The target was a lipoprotein from Burkholderia, possibly a single domain of it, and the binder was a 94-residue minibinder.

Target sequence: MANNKLSITNKSASVLSASLNTWGSSDGNASFFQIETGVTETWTRHDSRGYVLYLKQGGSEEPFYVVTGSNITFVSMSNVVDNGQLIKPVSAPVPSRADVSVAK

Starting binder sequence: NKNKDIEPGITLDELIAQLDELIKNPSGRRRAKRIINSLKKGFREDIKFLKFIMKKFPGAKNNAILRQILEDIKEDLKIVKKFEKEFDALVAAQ

Folding the sequences together gives this model.
């Protein structure tokens, strides 16, 4: 499949700032772009190993793992849907014995 | 579309093969050097970014996918540096 597009639609009430890394391509644009409510932004990327989508809104910031062909809907930092599946940021704790054992 | 991302995808191996062909002629060597420098810069910027994310977000530091991406980018940089060494040796022999 030649799906080298990665998109995000801002369905929140505020401007969303987004960046995507490039896997070494100096011609790729890793800058932050401002995405107004209701607007879809699109990147073209070629590396199948995936990318980090770094989102900022207000005082909140979160990084997400995404791949080419991801169609992302942003509602809030806790409500990001990638091709119909809710995704968590890569900053979220990975389940571990230590994480489980801190519940008292 | 305001967020143009431009590079048509080829693998690093394919790009190195293209660079090998390009440097066979002295006229292509200046362009090859520019491409090598651009690749090093791009990989170094990605490494810097991923390290920044891992430092800023402690949970990201332990994320297996993110760590694999960082290691793969570092490996790609090593491949470019190895090629640069071979390129520099070729130029010095001329």

The site comprised strands and loops. The binder's second and third helices and their connecting loop covered target Trp23, Val52, Tyr54, Pro63, Tyr65 and Val90, flanked by the charged Arg49 and Glu61. Its N-terminal loop lay near target Thr44 and His46.

All structures and changes in binding were predicted, not measured. Each design was compared with the parent sequence, meaning the best one up to that point.

## Design 1: E7I/L50Y/F57L

E7I/L50Y/F57L, placed in the parent sequence, shifted predicted binding very unfavorably. Binder Glu7 had lain near target Asp27 and His46, Leu50 had grazed target Val52, and Phe57 had rested against target Tyr54, Glu61, Pro63 and Ser91. The variant could not be placed reliably, so the contacts offered no explanation.

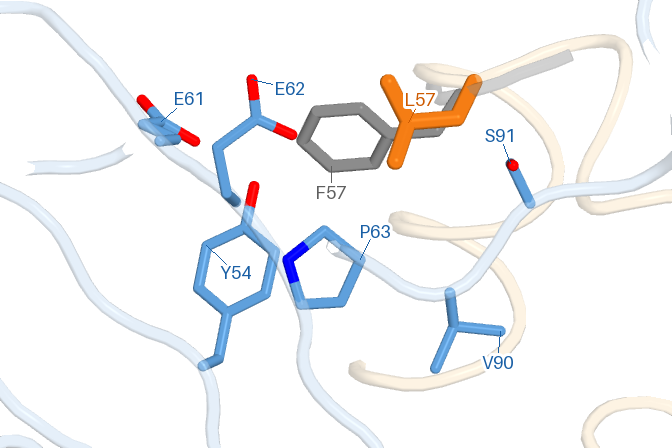
F57L near target Tyr54, Pro63 and Ser91, with the old side chain gray, the new one orange and target residues blue. These views use one predicted model apiece and draw its polar contacts as dashes; the discussion ignores those that don't recur across predictions.

## Design 2: D5Q/E7N/A60R

D5Q/E7N/A60R appeared detrimental to predicted binding. Binder Arg60 kept alanine's contact with target Val90, reached Pro63 and Ser91, and formed a salt bridge with Glu62. However, the pose shifted, binder Phe57 lost target Ser91, and binder Gln5 and Asn7 only skimmed target Thr44. The new charge pair evidently did not compensate.

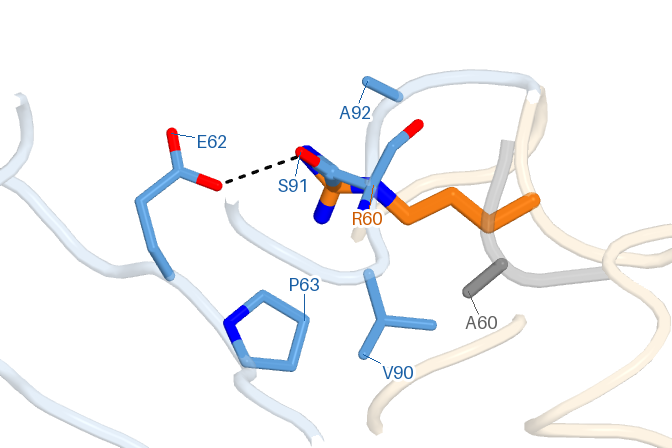
A60R beside target Glu62, Pro63, Val90 and Ser91.

## Design 3: F49R/G59Y/D76Q

Introducing F49R/G59Y/D76Q was expected to weaken binding greatly. In the second helix, Arg49 traded phenylalanine's packing against target Asn21, Val52 and Tyr54 for hydrogen bonds to target Ser19 and the Ala30 backbone. Binder Gln76 lost the salt bridge to target Arg49. These losses probably outweighed binder Tyr59's new contacts with target Ala92 and Pro93.

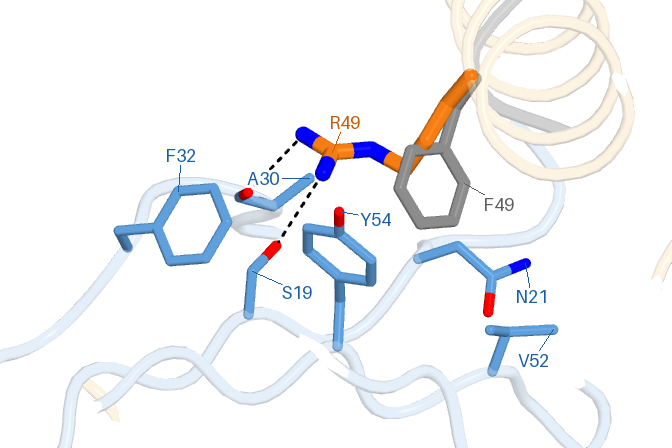
F49R among target Ser19, Asn21, Ala30, Val52 and Tyr54.

## Design 4: N3K/F49I/A60L

N3K/F49I/A60L weakened the modelled interaction. Binder Lys3 gained a backbone hydrogen bond to target Asn29, and Leu60 reached target Ser91. Binder Ile49, though hydrophobic, lost phenylalanine's contacts, and Asn63 left target Val90. Position 49 may need an aromatic ring, although this mutation was not isolated.

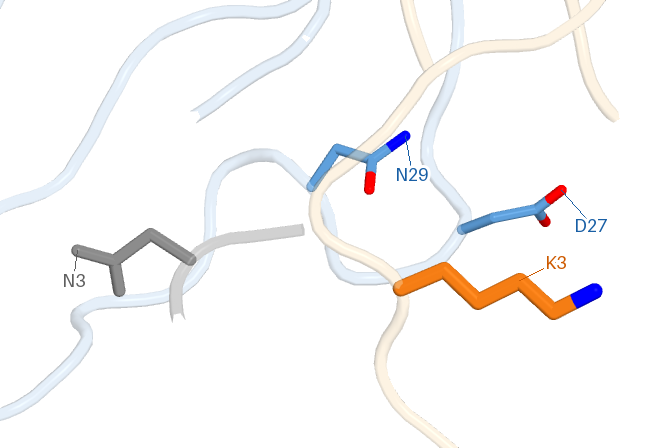
N3K near target Asp27 and Asn29, with the old binder overlaid on the new pose.

## Design 5: I6D

In the I6D variant, the binder's predicted hold was stronger. Ile6, in the N-terminal loop, had made no lasting contact. Aspartate hydrogen-bonded to target His46 and Tyr51, lay against Arg45 and paired its backbone with Thr44. A short hydrogen-bond acceptor apparently anchored the loop to this polar patch. I6D was carried forward.

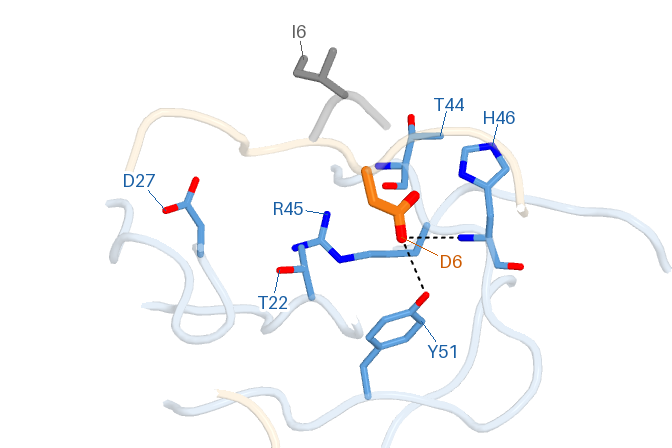
I6D beside target Thr44, Arg45, His46 and Tyr51.

## Design 6: D6G

D6G shifted computed binding unfavorably. Glycine kept none of aspartate's contacts, even the backbone pairing with target Thr44, and the pose moved. As isoleucine had also failed to engage, the benefit of Asp6 probably came from its carboxylate rather than from removal of a hydrophobic group.

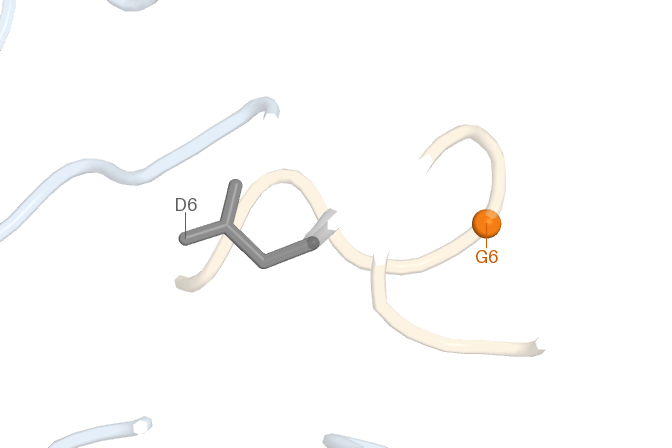
D6G, with the old binder overlaid on the new pose and no target residue close enough to draw.

## Design 7: P8L

P8L appeared inconsequential for predicted binding. Binder Pro8 had leaned on target His46, whereas leucine only brushed it, suggesting that this loop contact contributed little. The parent sequence was retained.

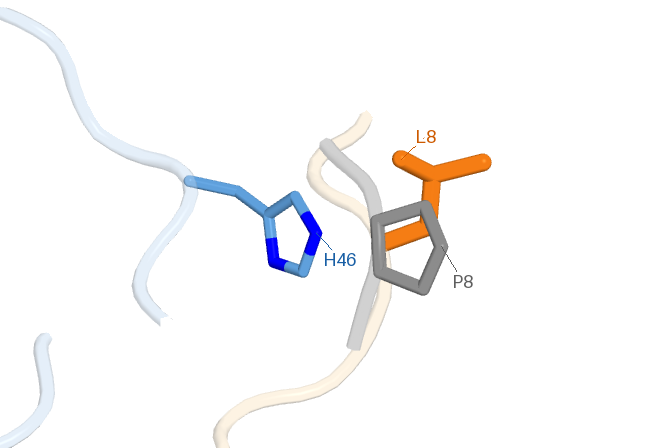
P8L next to target His46.

## Design 8: I69L

With I69L, binding was expected to stay about the same. This third-helix position kept target Trp23 while exchanging target Arg49 for Tyr51. Either aliphatic isomer seemed able to cover the indole ring, and the mutation was not kept.

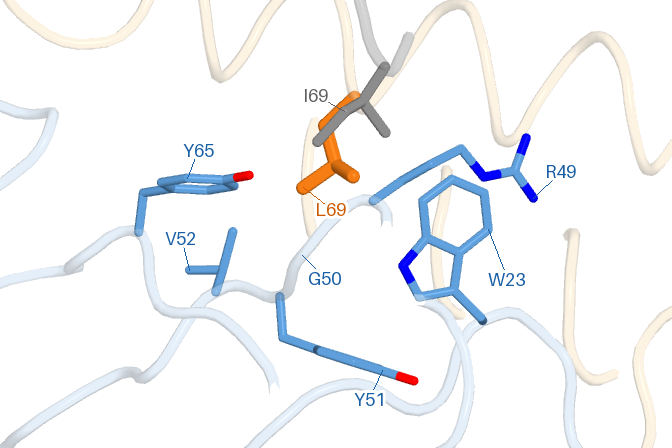
I69L among target Trp23, Arg49 and Tyr51.

## Design 9: E45D/D46W/D76T

E45D/D46W/D76T sharply weakened the modelled interaction. Binder Trp46 contacted target Asn21, Trp23 and Val52 but lacked aspartate's hydrogen bond to the Gly24 backbone, while binder Leu50 lost target Trp23. Binder positions 45 and 76 were marginal before and after. A bulky ring at position 46 plausibly suited this loop's backbone groups poorly.

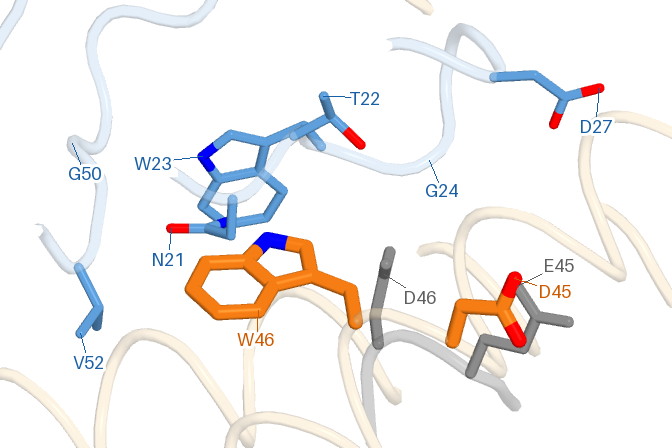
D46W and E45D near target Asn21, Trp23, Gly24 and Val52.

## Design 10: P8D/D46Q/L50I

In the P8D/D46Q/L50I variant, the predicted hold was stronger. Binder Gln46 replaced the bond to target Gly24 with hydrogen bonds to Asn21 and Thr22, consistent with a longer amide that both donates and accepts. Binder Asp8 and Ile50 made only faint contact. The pose shifted, bringing binder Leu39 and Phe43 against target Ser25. The mutations' contributions could not be separated, and all were carried forward.

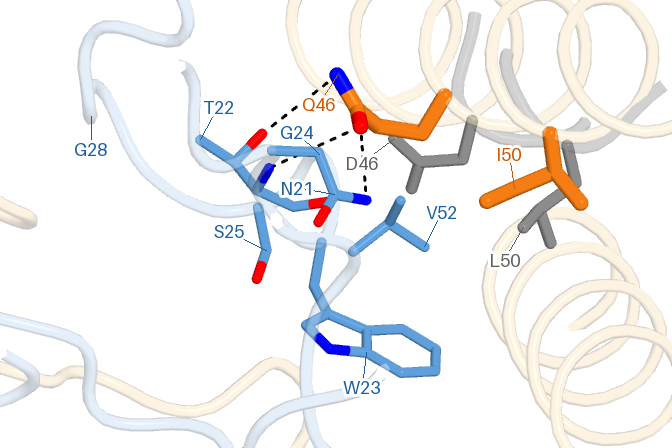
D46Q and L50I near target Asn21, Thr22, Trp23 and Val52.

## Design 11: A60W

A60W shifted predicted binding strongly for the worse. Alanine, in the loop between the binder's second and third helices, had sat against target Val90, whereas tryptophan only grazed Val90 and Ser91. The arginine and leucine variants had also fared poorly, so this position may have had little room for bulk.

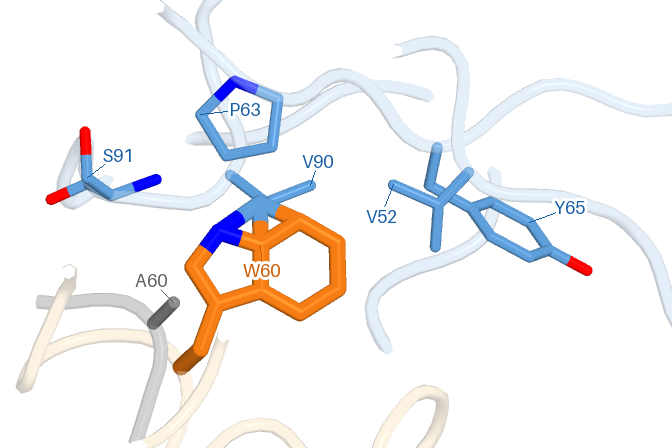
A60W near target Val90 and Ser91.

## Design 12: F43Q

F43Q appeared beneficial to computed binding. Phenylalanine in the second helix had touched target Trp23, Gly24 and Ser25, while glutamine touched only Gly24. The contacts did not explain the gain, although a polar group may better suit this glycine- and serine-containing loop. F43Q was carried forward.

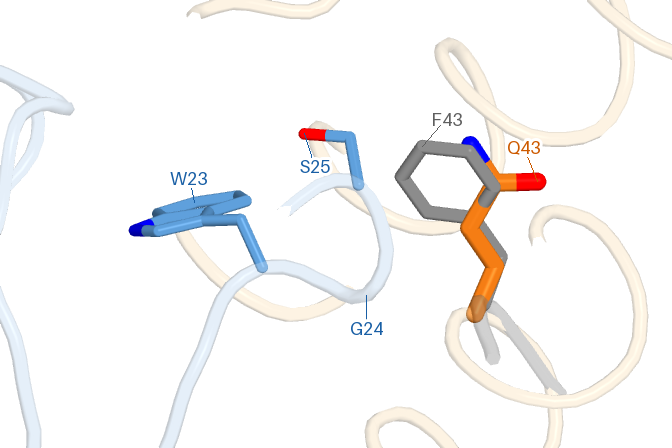
F43Q beside target Trp23, Gly24 and Ser25.

## Design 13: I69V

Introducing I69V was expected to leave binding about level. The shorter valine lost target Tyr65 but kept Trp23. As with leucine, covering the tryptophan appeared sufficient. Binder Ile69 was retained.

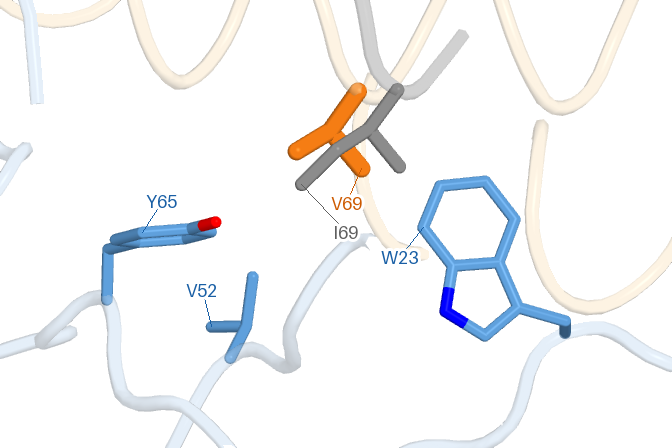
I69V near target Trp23 and Tyr65.

## Design 14: N3E

N3E left the modelled interaction essentially unchanged. Binder Asn3 had skimmed target Phe33 and Glu41. Glutamate formed a salt bridge with target Lys5 and touched Thr42, while binder Gln46 lost its packing against target Trp23. A charge pair on a probably mobile terminus may be worth little, and N3E was not kept.

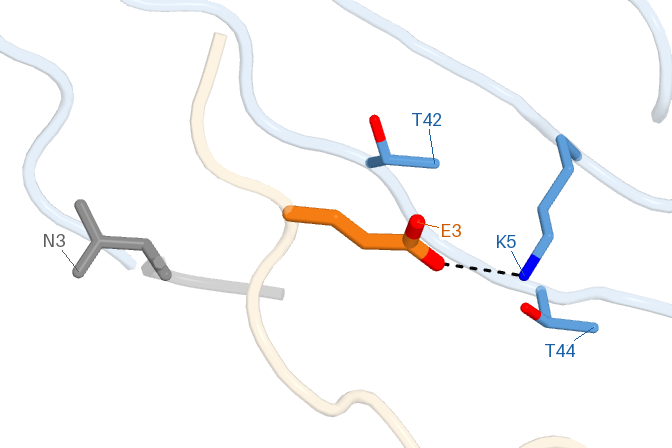
N3E near target Lys5 and Thr42, with the old binder overlaid on the new pose.

## Design 15: N1M/F57E/I69L

In the N1M/F57E/I69L variant, the predicted hold was much weaker. Binder Glu57 kept only Ser91 of phenylalanine's target partners and brought a like charge close to target Glu62. Binder Gln46 also lost hydrogen bonds to target Asn21 and Thr22. Since binder position 1 was peripheral and I69L had been tolerated earlier, F57E was the likeliest cause.

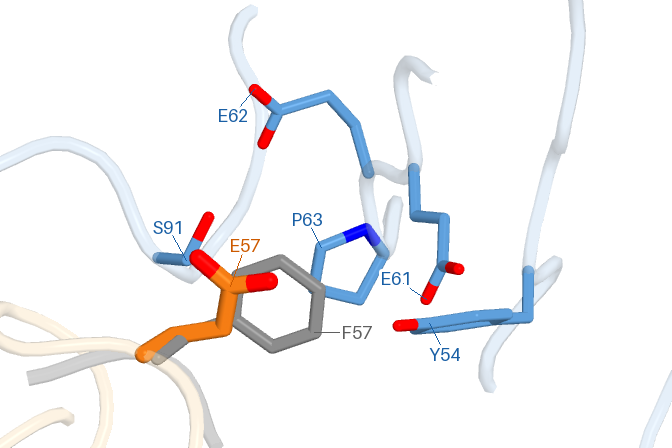
F57E among target Tyr54, Glu61, Glu62, Pro63 and Ser91.

## Design 16: G9L/F57Y/D72R

G9L/F57Y/D72R shifted computed binding very unfavorably. Binder Tyr57 preserved most of the ring's packing and hydrogen-bonded to target Tyr54 and the Glu61 backbone. However, binder Leu9 lost glycine's backbone bond to target His46, and binder Arg72 lost aspartate's contact with target Arg49, possibly through repulsion. No mutation could be singled out.

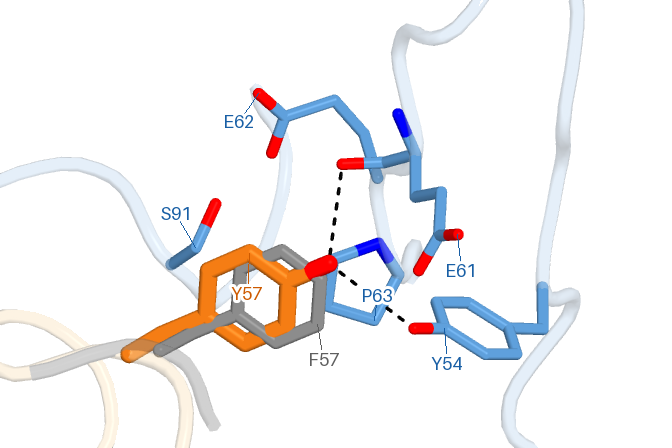
F57Y among target Tyr54, Glu61, Pro63 and Ser91.

## Final sequence and site preferences

Design 12, carrying I6D/P8D/F43Q/D46Q/L50I, was the best overall, with a confidently modelled interface and predicted binding far better than at the start.

Final binder sequence: NKNKDDEDGITLDELIAQLDELIKNPSGRRRAKRIINSLKKGQREQIKFIKFIMKKFPGAKNNAILRQILEDIKEDLKIVKKFEKEFDALVAAQ

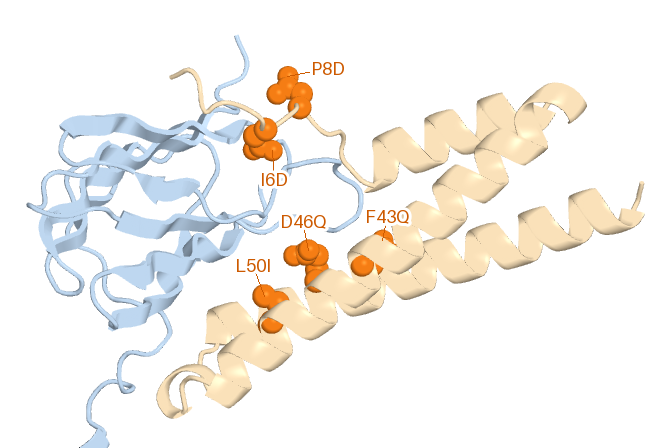
The final complex, with the target pale blue, the binder pale orange and side chains that differ from the start as orange spheres.

The predictions favored a hydrophobic center: binder Phe49, Phe52, Ile53 and Phe57 over target Val52, Tyr54 and Pro63, and Ile69 and Ile73 against target Trp23. Position 69 also tolerated leucine or valine. Every design replacing Phe49 or Phe57 fared worse, though always alongside other mutations.

Polar residues were favored around this center. Binder Gln43 and Gln46 met the target loop from Asn21 to Gly24. Aspartate was preferred at binder position 6, although in the final model it rested against target Trp43, with binder Asp8 and Gly9 hydrogen-bonding to target Thr44 and His46. Binder Lys56 paired with target Glu61, and binder Asp72 and Asp76 faced target Arg49.

The predictions argued against bulk at binder position 60 and, less directly, against tryptophan at 46, an acid at 57 near target Glu62, and a base at 72 near target Arg49.